# Mutating a minibinder against a halobacterial FeoA family protein

The target was a FeoA family protein from Halobacteria.

Target sequence: MGVTTSARRLSGVNAGQRVRIRTVPDDDVRAHLLRIGLLDGPVTCRSRISNGPVIVERNGTTVALGASVADRITVSSDAD

Starting binder sequence: MNELEELSKEVKMIIAMRMKLIKKMLKGVKIVDKEKFYEDASENLLKLLKEKGFEVDEDAFLKHMTKVFKKEIEKLQKENEQ

Predicted complex (target, then binder):
Amino acid sequence: MGVTTSARRLSGVNAGQRVRIRTVPDDDVRAHLLRIGLLDGPVTCRSRISNGPVIVERNGTTVALGASVADRITVSSDAD
Amino acid sequence: MNELEELSKEVKMIIAMRMKLIKKMLKGVKIVDKEKFYEDASENLLKLLKEKGFEVDEDAFLKHMTKVFKKEIEKLQKENEQ
């Protein structure tokens, strides 16, 4: 029962949830996230504003992603 | 016309509160895709105002607020440089 189906978008992740970034369609954003180590493992959603930016962190690195950028990024649960 | 200078006191307060919240969240945080971030912030603020029933010139609002977000957030980001 762990198969919850479709990939979620980063814009739908709640604060405190841990997710793994799966796809990042924007090449510049993907290169940036790779460079700072956010694609190598799970990230935690540190905070978010409803219909606004999402703050994620991993290994002491914390970044903000605007709503539209986060909406185009897919994630999966790290619980598996 | 300078519709943005005629914004109501209530709208200006909502803008100020939203700006304060975003700046608080961004303290010590770097932004990925800054130009899109500023545009998104403006669009989401406009959406909030429309949900509250306010009417504004949308194109003028988006242009103005994107510049305001850029100015205020870049100032904050310079303080975050380390």

All structures and binding outcomes described here were computed, and none was measured in an experiment.

## Trial 1: Positions 40 and 44

With glutamine in place of Asp40 and serine in place of Asn44, both in the binder's second helix, predicted affinity was lower. Asp40 had hydrogen-bonded to the backbone of target Ala67 and Ser68, and to the Ser68 side chain. Glutamine kept only the backbone bonds, while Ser44 preserved the contacts with target Asn51. A new salt bridge between binder Lys36 and target Asp26 did not rescue the design. The lost bond may have mattered, but neither mutation was tested alone. The starting design remained the running best.

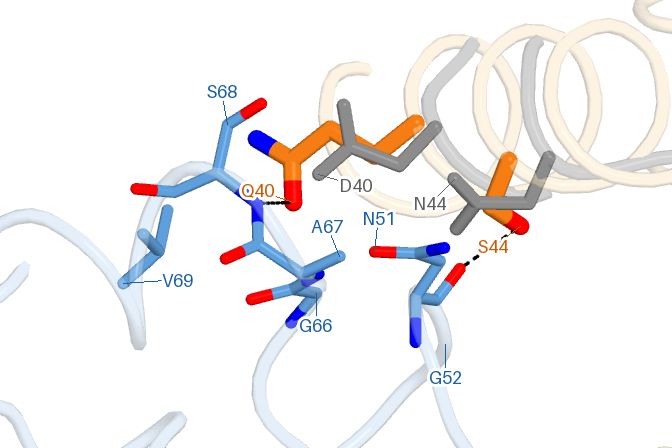
Gln40 and Ser44 near target Asn51, Ala67 and Ser68, with old side chains in gray, new ones in orange and target residues in blue. Here and below, any dashes link polar atoms that lie close in one sampled model; a bond that most other predictions lack is treated as absent in the text.

## Trial 2: Positions 32 and 33

Methionine in place of Val32 and asparagine in place of Asp33, in a binder loop, lowered predicted affinity. Methionine kept the backbone hydrogen bond to target Ala64 and still touched His32 and Leu65, but traded target Val29 and Val63 for Leu33. Asparagine removed a negative charge near target Asp26, which should ease repulsion. A poorer fit of the long methionine was thus a plausible, unproven cause. Both mutations were dropped.

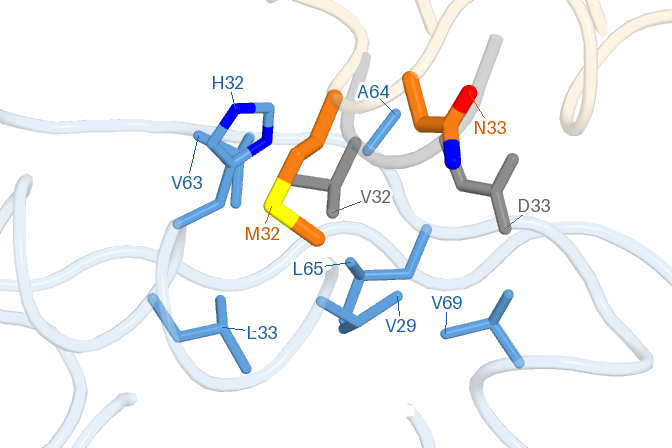
Met32 and Asn33 beside target Val29, His32, Leu33 and Leu65.

## Trial 3: Position 26

Predicted affinity was far lower with histidine in place of Leu26, in the binder's first helix. Leucine had only grazed target Ile55 and Ala64, yet the mutant could not be placed reliably on the target. Such light contacts did not explain the loss; perhaps the polar ring disturbed the binder's own fold. Leucine stayed.

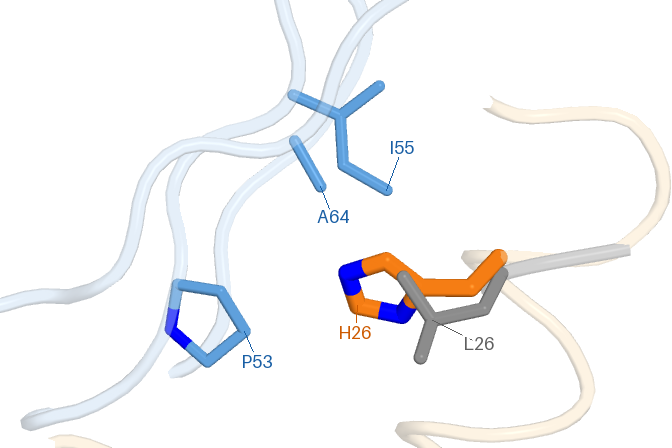
His26 in place of leucine, near target Pro53, Ile55 and Ala64.

## Trial 4: Position 37

Isoleucine in place of Phe37, in the second helix, gave lower predicted affinity. The phenyl ring had rested against target Pro53, Leu65 and Gly66, and isoleucine no longer reached Leu65. The shorter, branched side chain probably covered this nonpolar patch less fully, and it was not kept.

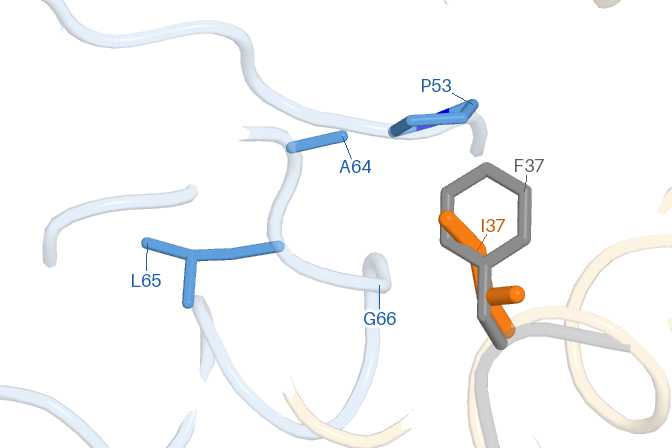
Ile37 in place of phenylalanine, facing target Pro53, Leu65 and Gly66.

## Trial 5: Position 29

Alanine in place of the binder's loop residue Val29 raised predicted affinity. Valine had touched target Ile55, Thr62, Val63 and Ala64, whereas alanine met only Thr62. Elsewhere, binder Phe37 gained contact with Ala64, and binder Lys47 with target Asn51. A smaller side chain may have let the rest of the binder settle more closely. This design became the running best.

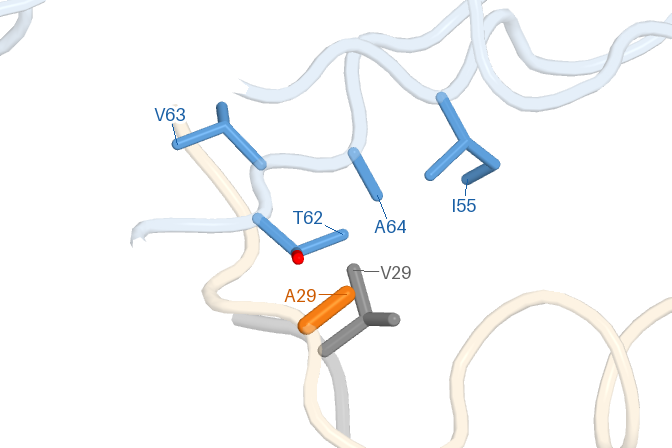
Ala29 in place of valine, beside target Ile55, Thr62, Val63 and Ala64.

## Trial 6: Position 44

Predicted affinity was higher with glycine in place of Asn44. Asparagine had leaned against target Asn51, which glycine scarcely reached. Less contact did not itself explain a gain, and glycine usually destabilizes helices, but removing the side chain may have relieved crowding against this target loop. Gly44 joined Ala29 in the running best.

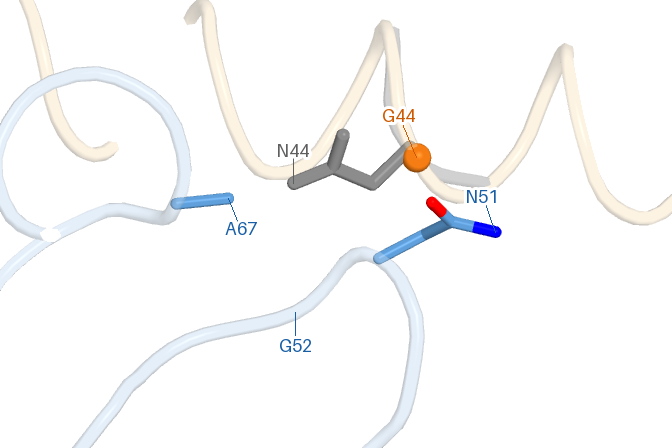
Gly44 in place of asparagine, near target Asn51, Gly52 and Ala67.

## Trial 7: Positions 37 and 44

Tyrosine in place of Phe37, together with threonine in place of Gly44, left predicted affinity far lower. Tyrosine held on to target Pro53 and Gly66 but lost Ala64 and Leu65, and binder Val32 lost target Val63. Threonine touched target Asn51 and hydrogen-bonded to its backbone. The tyrosine hydroxyl may have suited the nonpolar patch poorly, or threonine may have restored crowding; the trial could not separate these effects. Neither mutation was kept.

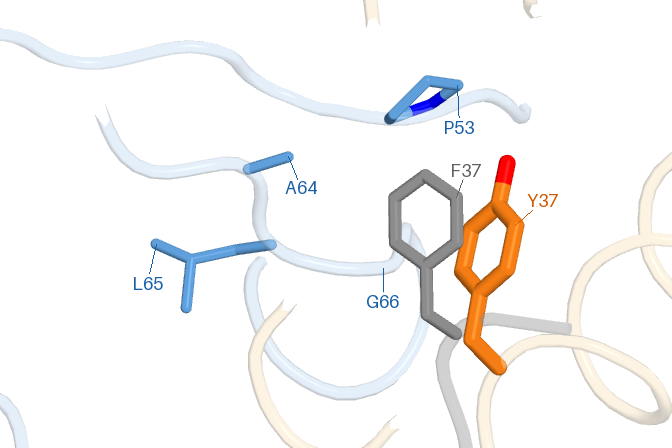
Tyr37 in place of phenylalanine, facing target Pro53, Ala64, Leu65 and Gly66.

## Trial 8: Positions 37 and 51

Lower predicted affinity followed from isoleucine in place of Phe37 and glycine in place of Glu51, both in the second helix. Isoleucine lost target Pro53 and Leu65, and glycine gave up a faint contact with target Asn51. Binder Leu26, Lys30 and Lys36 picked up target Pro53, Thr61 and Val69, respectively, without making up the difference. Since isoleucine alone had hurt in trial 4, it probably contributed here. The running best was unchanged.

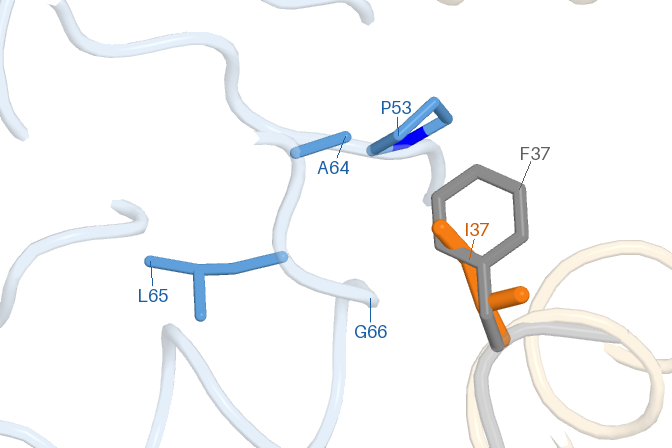
Ile37 in place of phenylalanine, near target Pro53, Ala64, Leu65 and Gly66.

## Trial 9: Positions 31 and 47

With tyrosine in place of Ile31 in the loop and serine in place of Lys47 in the second helix, predicted affinity was far lower. Isoleucine had brushed target His32 and Ala64, while tyrosine lay more firmly against Ala64. Lysine had rested on target Asn51 and hydrogen-bonded to it, but the short serine hardly reached it. Either that loss or a loop distorted by the bulky ring could have been responsible. Both mutations were discarded.

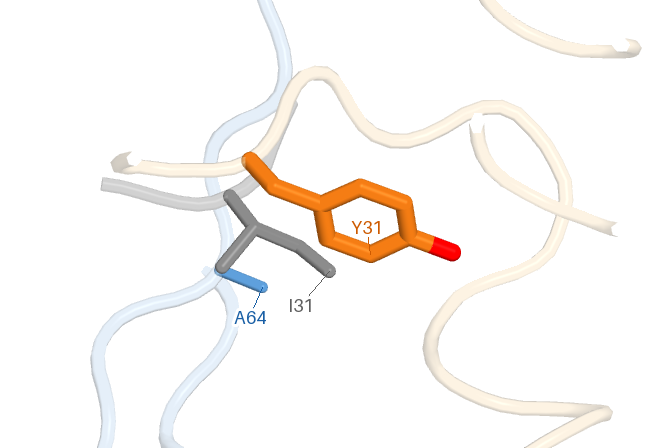
Tyr31 in place of isoleucine, beside target Ala64.

## Trial 10: Position 33

Isoleucine in place of Asp33 resulted in lower predicted affinity. It removed the like-charge pairing with target Asp26 and touched target Val29, but binder Val32 lost its own contact with that valine. Isoleucine may have displaced its neighbour, or aspartate may have helped shape the loop, which would also fit trial 2. Asp33 was retained.

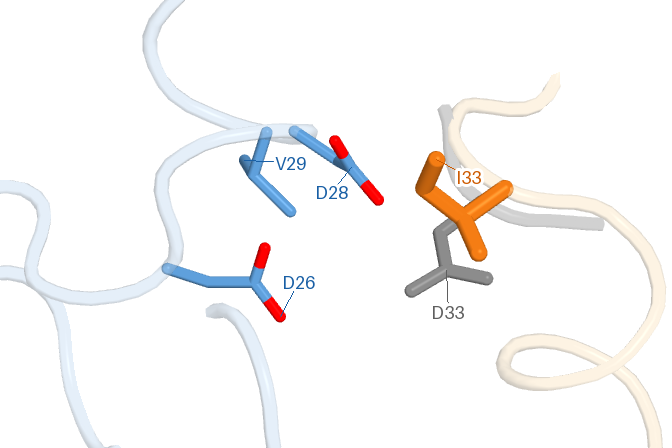
Ile33 in place of aspartate, near target Asp26, Asp28 and Val29.

## Trial 11: Position 29

Serine in place of Ala29 left predicted affinity about the same. Both residues touched target Thr62. Taken with trial 5, this suggested that small size mattered more here than polarity. The running best kept alanine.

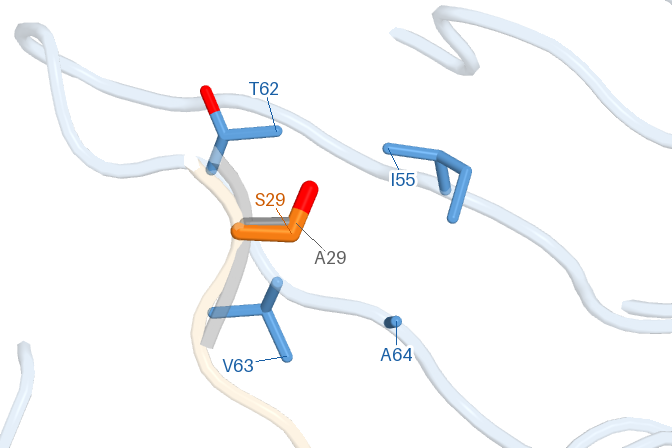
Ser29 in place of alanine, beside target Thr62 and its neighbours.

## Trial 12: Position 71

Predicted affinity was essentially unchanged by glutamate in place of Lys71, in the binder's third helix. Neither residue made lasting contact with the target, which probably explained why reversing the charge mattered so little. Lysine stayed.

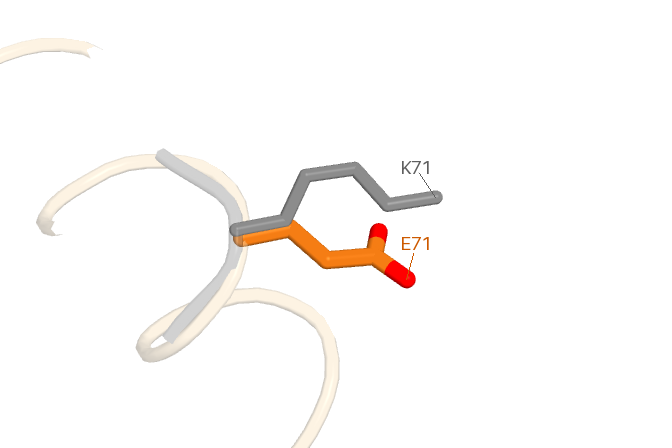
Glu71 in place of lysine, with no target residue close enough to be drawn.

## Trial 13: Position 22

Lysine in place of Ile22, in the first helix, lowered predicted affinity. Isoleucine had sat against target Pro53, whereas lysine touched Ile49 instead, and binder Met25 also lost Pro53. A flexible, charged side chain was probably a poor cover for the nonpolar proline ring. The mutation was dropped.

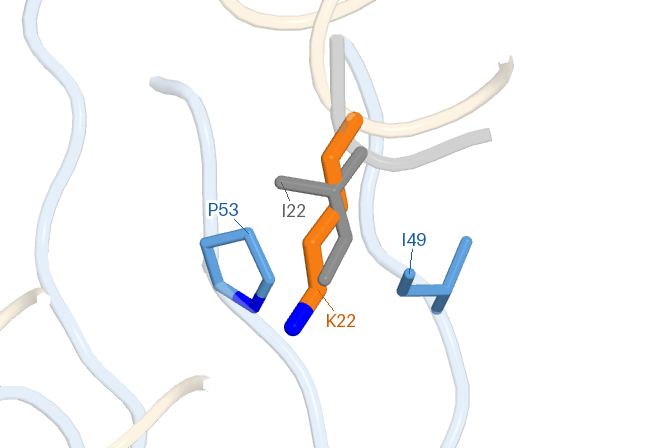
Lys22 in place of isoleucine, near target Ile49 and Pro53.

## Trial 14: Positions 30 and 80

Isoleucine in place of Lys30 and glutamate in place of Asn80 together gave higher predicted affinity. Loop position 30 kept its backbone hydrogen bonds to target Thr62 and Ala64, and isoleucine added a hydrophobic contact with target Ile36. Branched side chains like this also favor the extended backbone that pairs with a strand. Position 80, in the third helix, had no persistent target contact before or after. Ile30 was therefore the likelier contributor, though it was not tested alone. Both mutations entered the running best.

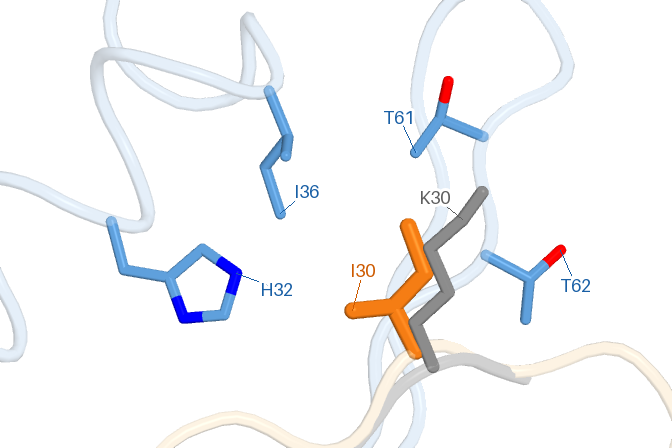
Ile30 in place of lysine, beside target His32, Ile36, Thr61 and Thr62.

## Trial 15: Positions 25 and 32

Predicted affinity was lower with serine in place of Met25 and threonine in place of Val32. From the first helix, methionine had spread across target Ser47, Arg48, Ile49, Pro53 and Ile55; serine left only a backbone hydrogen bond to Arg46. Threonine kept the bond to target Ala64 and the contact with Leu65 but lost target Val29 and His32. Binder Arg18 also lost target Ile49. Both mutations replaced nonpolar side chains with polar ones, so either could have hurt, and neither was kept.

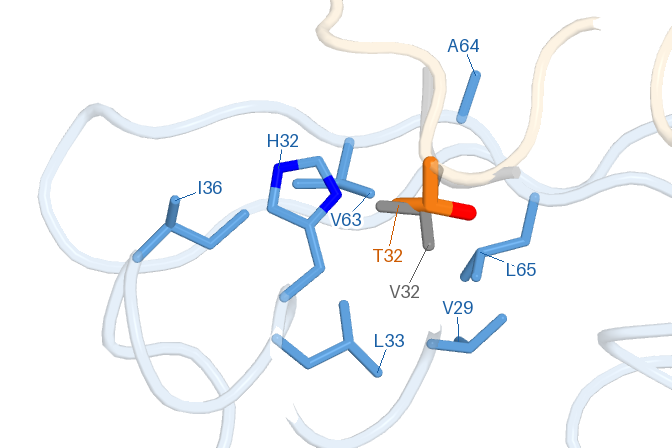
Thr32 in place of valine, near target Val29, His32, Ala64 and Leu65.

## Trial 16: Position 13

Alanine in place of Met13 made no appreciable difference to predicted affinity. This first-helix position did not consistently touch the target with either side chain. The running best kept methionine.

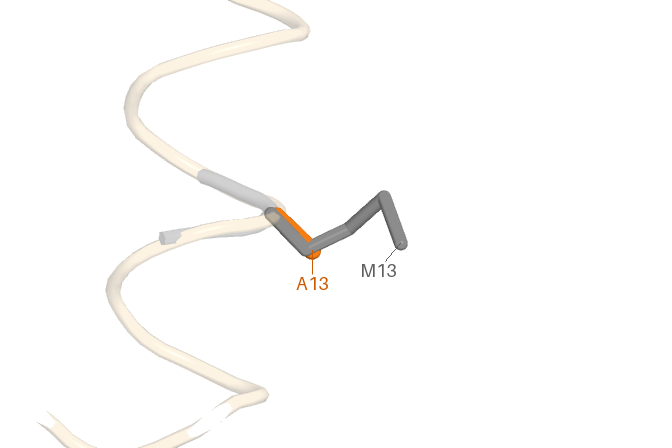
Ala13 in place of methionine, with no target residue close enough to be drawn.

## Trial 17: Position 42

With alanine in place of Ser42, predicted affinity stayed about level. Although it lay in the second helix near Asp40, neither residue at position 42 engaged the target in a sustained way. Serine was retained.

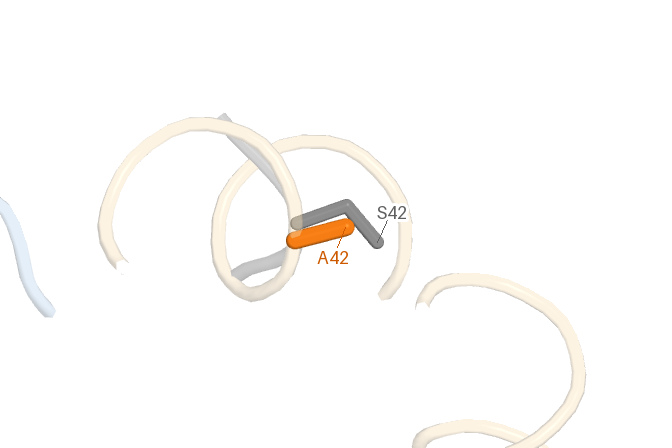
Ala42 in place of serine, with no target residue close enough to be drawn.

## The final design

The best design overall came from trial 14 and carried Ala29, Ile30, Gly44 and Glu80. Its predicted affinity was far higher than that of the starting design, and its interface was modelled with confidence.

Final binder sequence: MNELEELSKEVKMIIAMRMKLIKKMLKGAIIVDKEKFYEDASEGLLKLLKEKGFEVDEDAFLKHMTKVFKKEIEKLQKEEEQ

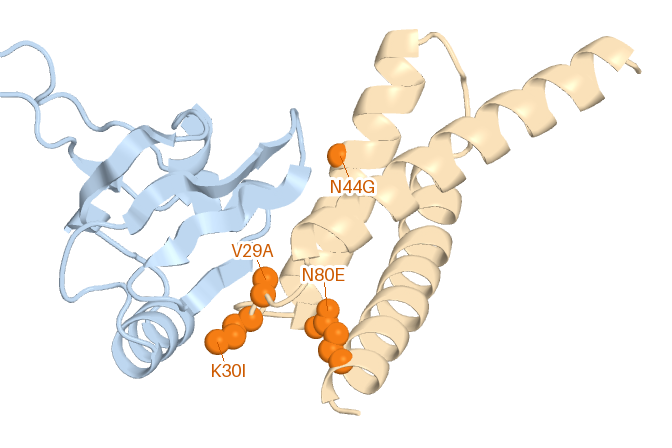
The final complex, with the target in pale blue, the binder in pale orange and side chains that differ from the start as orange spheres.

## What this target wants from a binder

The predictions favored a binder loop whose backbone paired with target Thr62 and Ala64 through positions 30 and 32. Its preferred side chains were small at 29 (alanine or serine), probably hydrophobic at 30 to reach target Ile36, and valine at 32 against target Val29, His32 and Leu65.

Nonpolar binder residues covered the adjoining surface: Leu21, Ile22 and Met25 around target Ile49, Pro53 and Ile55, and the Phe37 ring across Pro53, Ala64, Leu65 and Gly66. In the polar part of the interface, binder Asp40 hydrogen-bonded to target Ala67 and Ser68, while binder Arg18, Lys47 and Glu51 met target Asn51. Glycine was favored over asparagine at nearby binder position 44.

The predictions argued against histidine at binder position 26, lysine at 22, and isoleucine at 37 or 33, even though the last removed an apparent charge repulsion. Paired mutations also cast doubt on tyrosine at 31 or 37, serine at 25 or 47, methionine or threonine at 32, glutamine at 40 and threonine at 44. The substitutions at 13, 42 and 71 mattered little. Overall, the predictions favored well-fitted nonpolar side chains, with little bulk at 29 and 44, over simply adding contacts.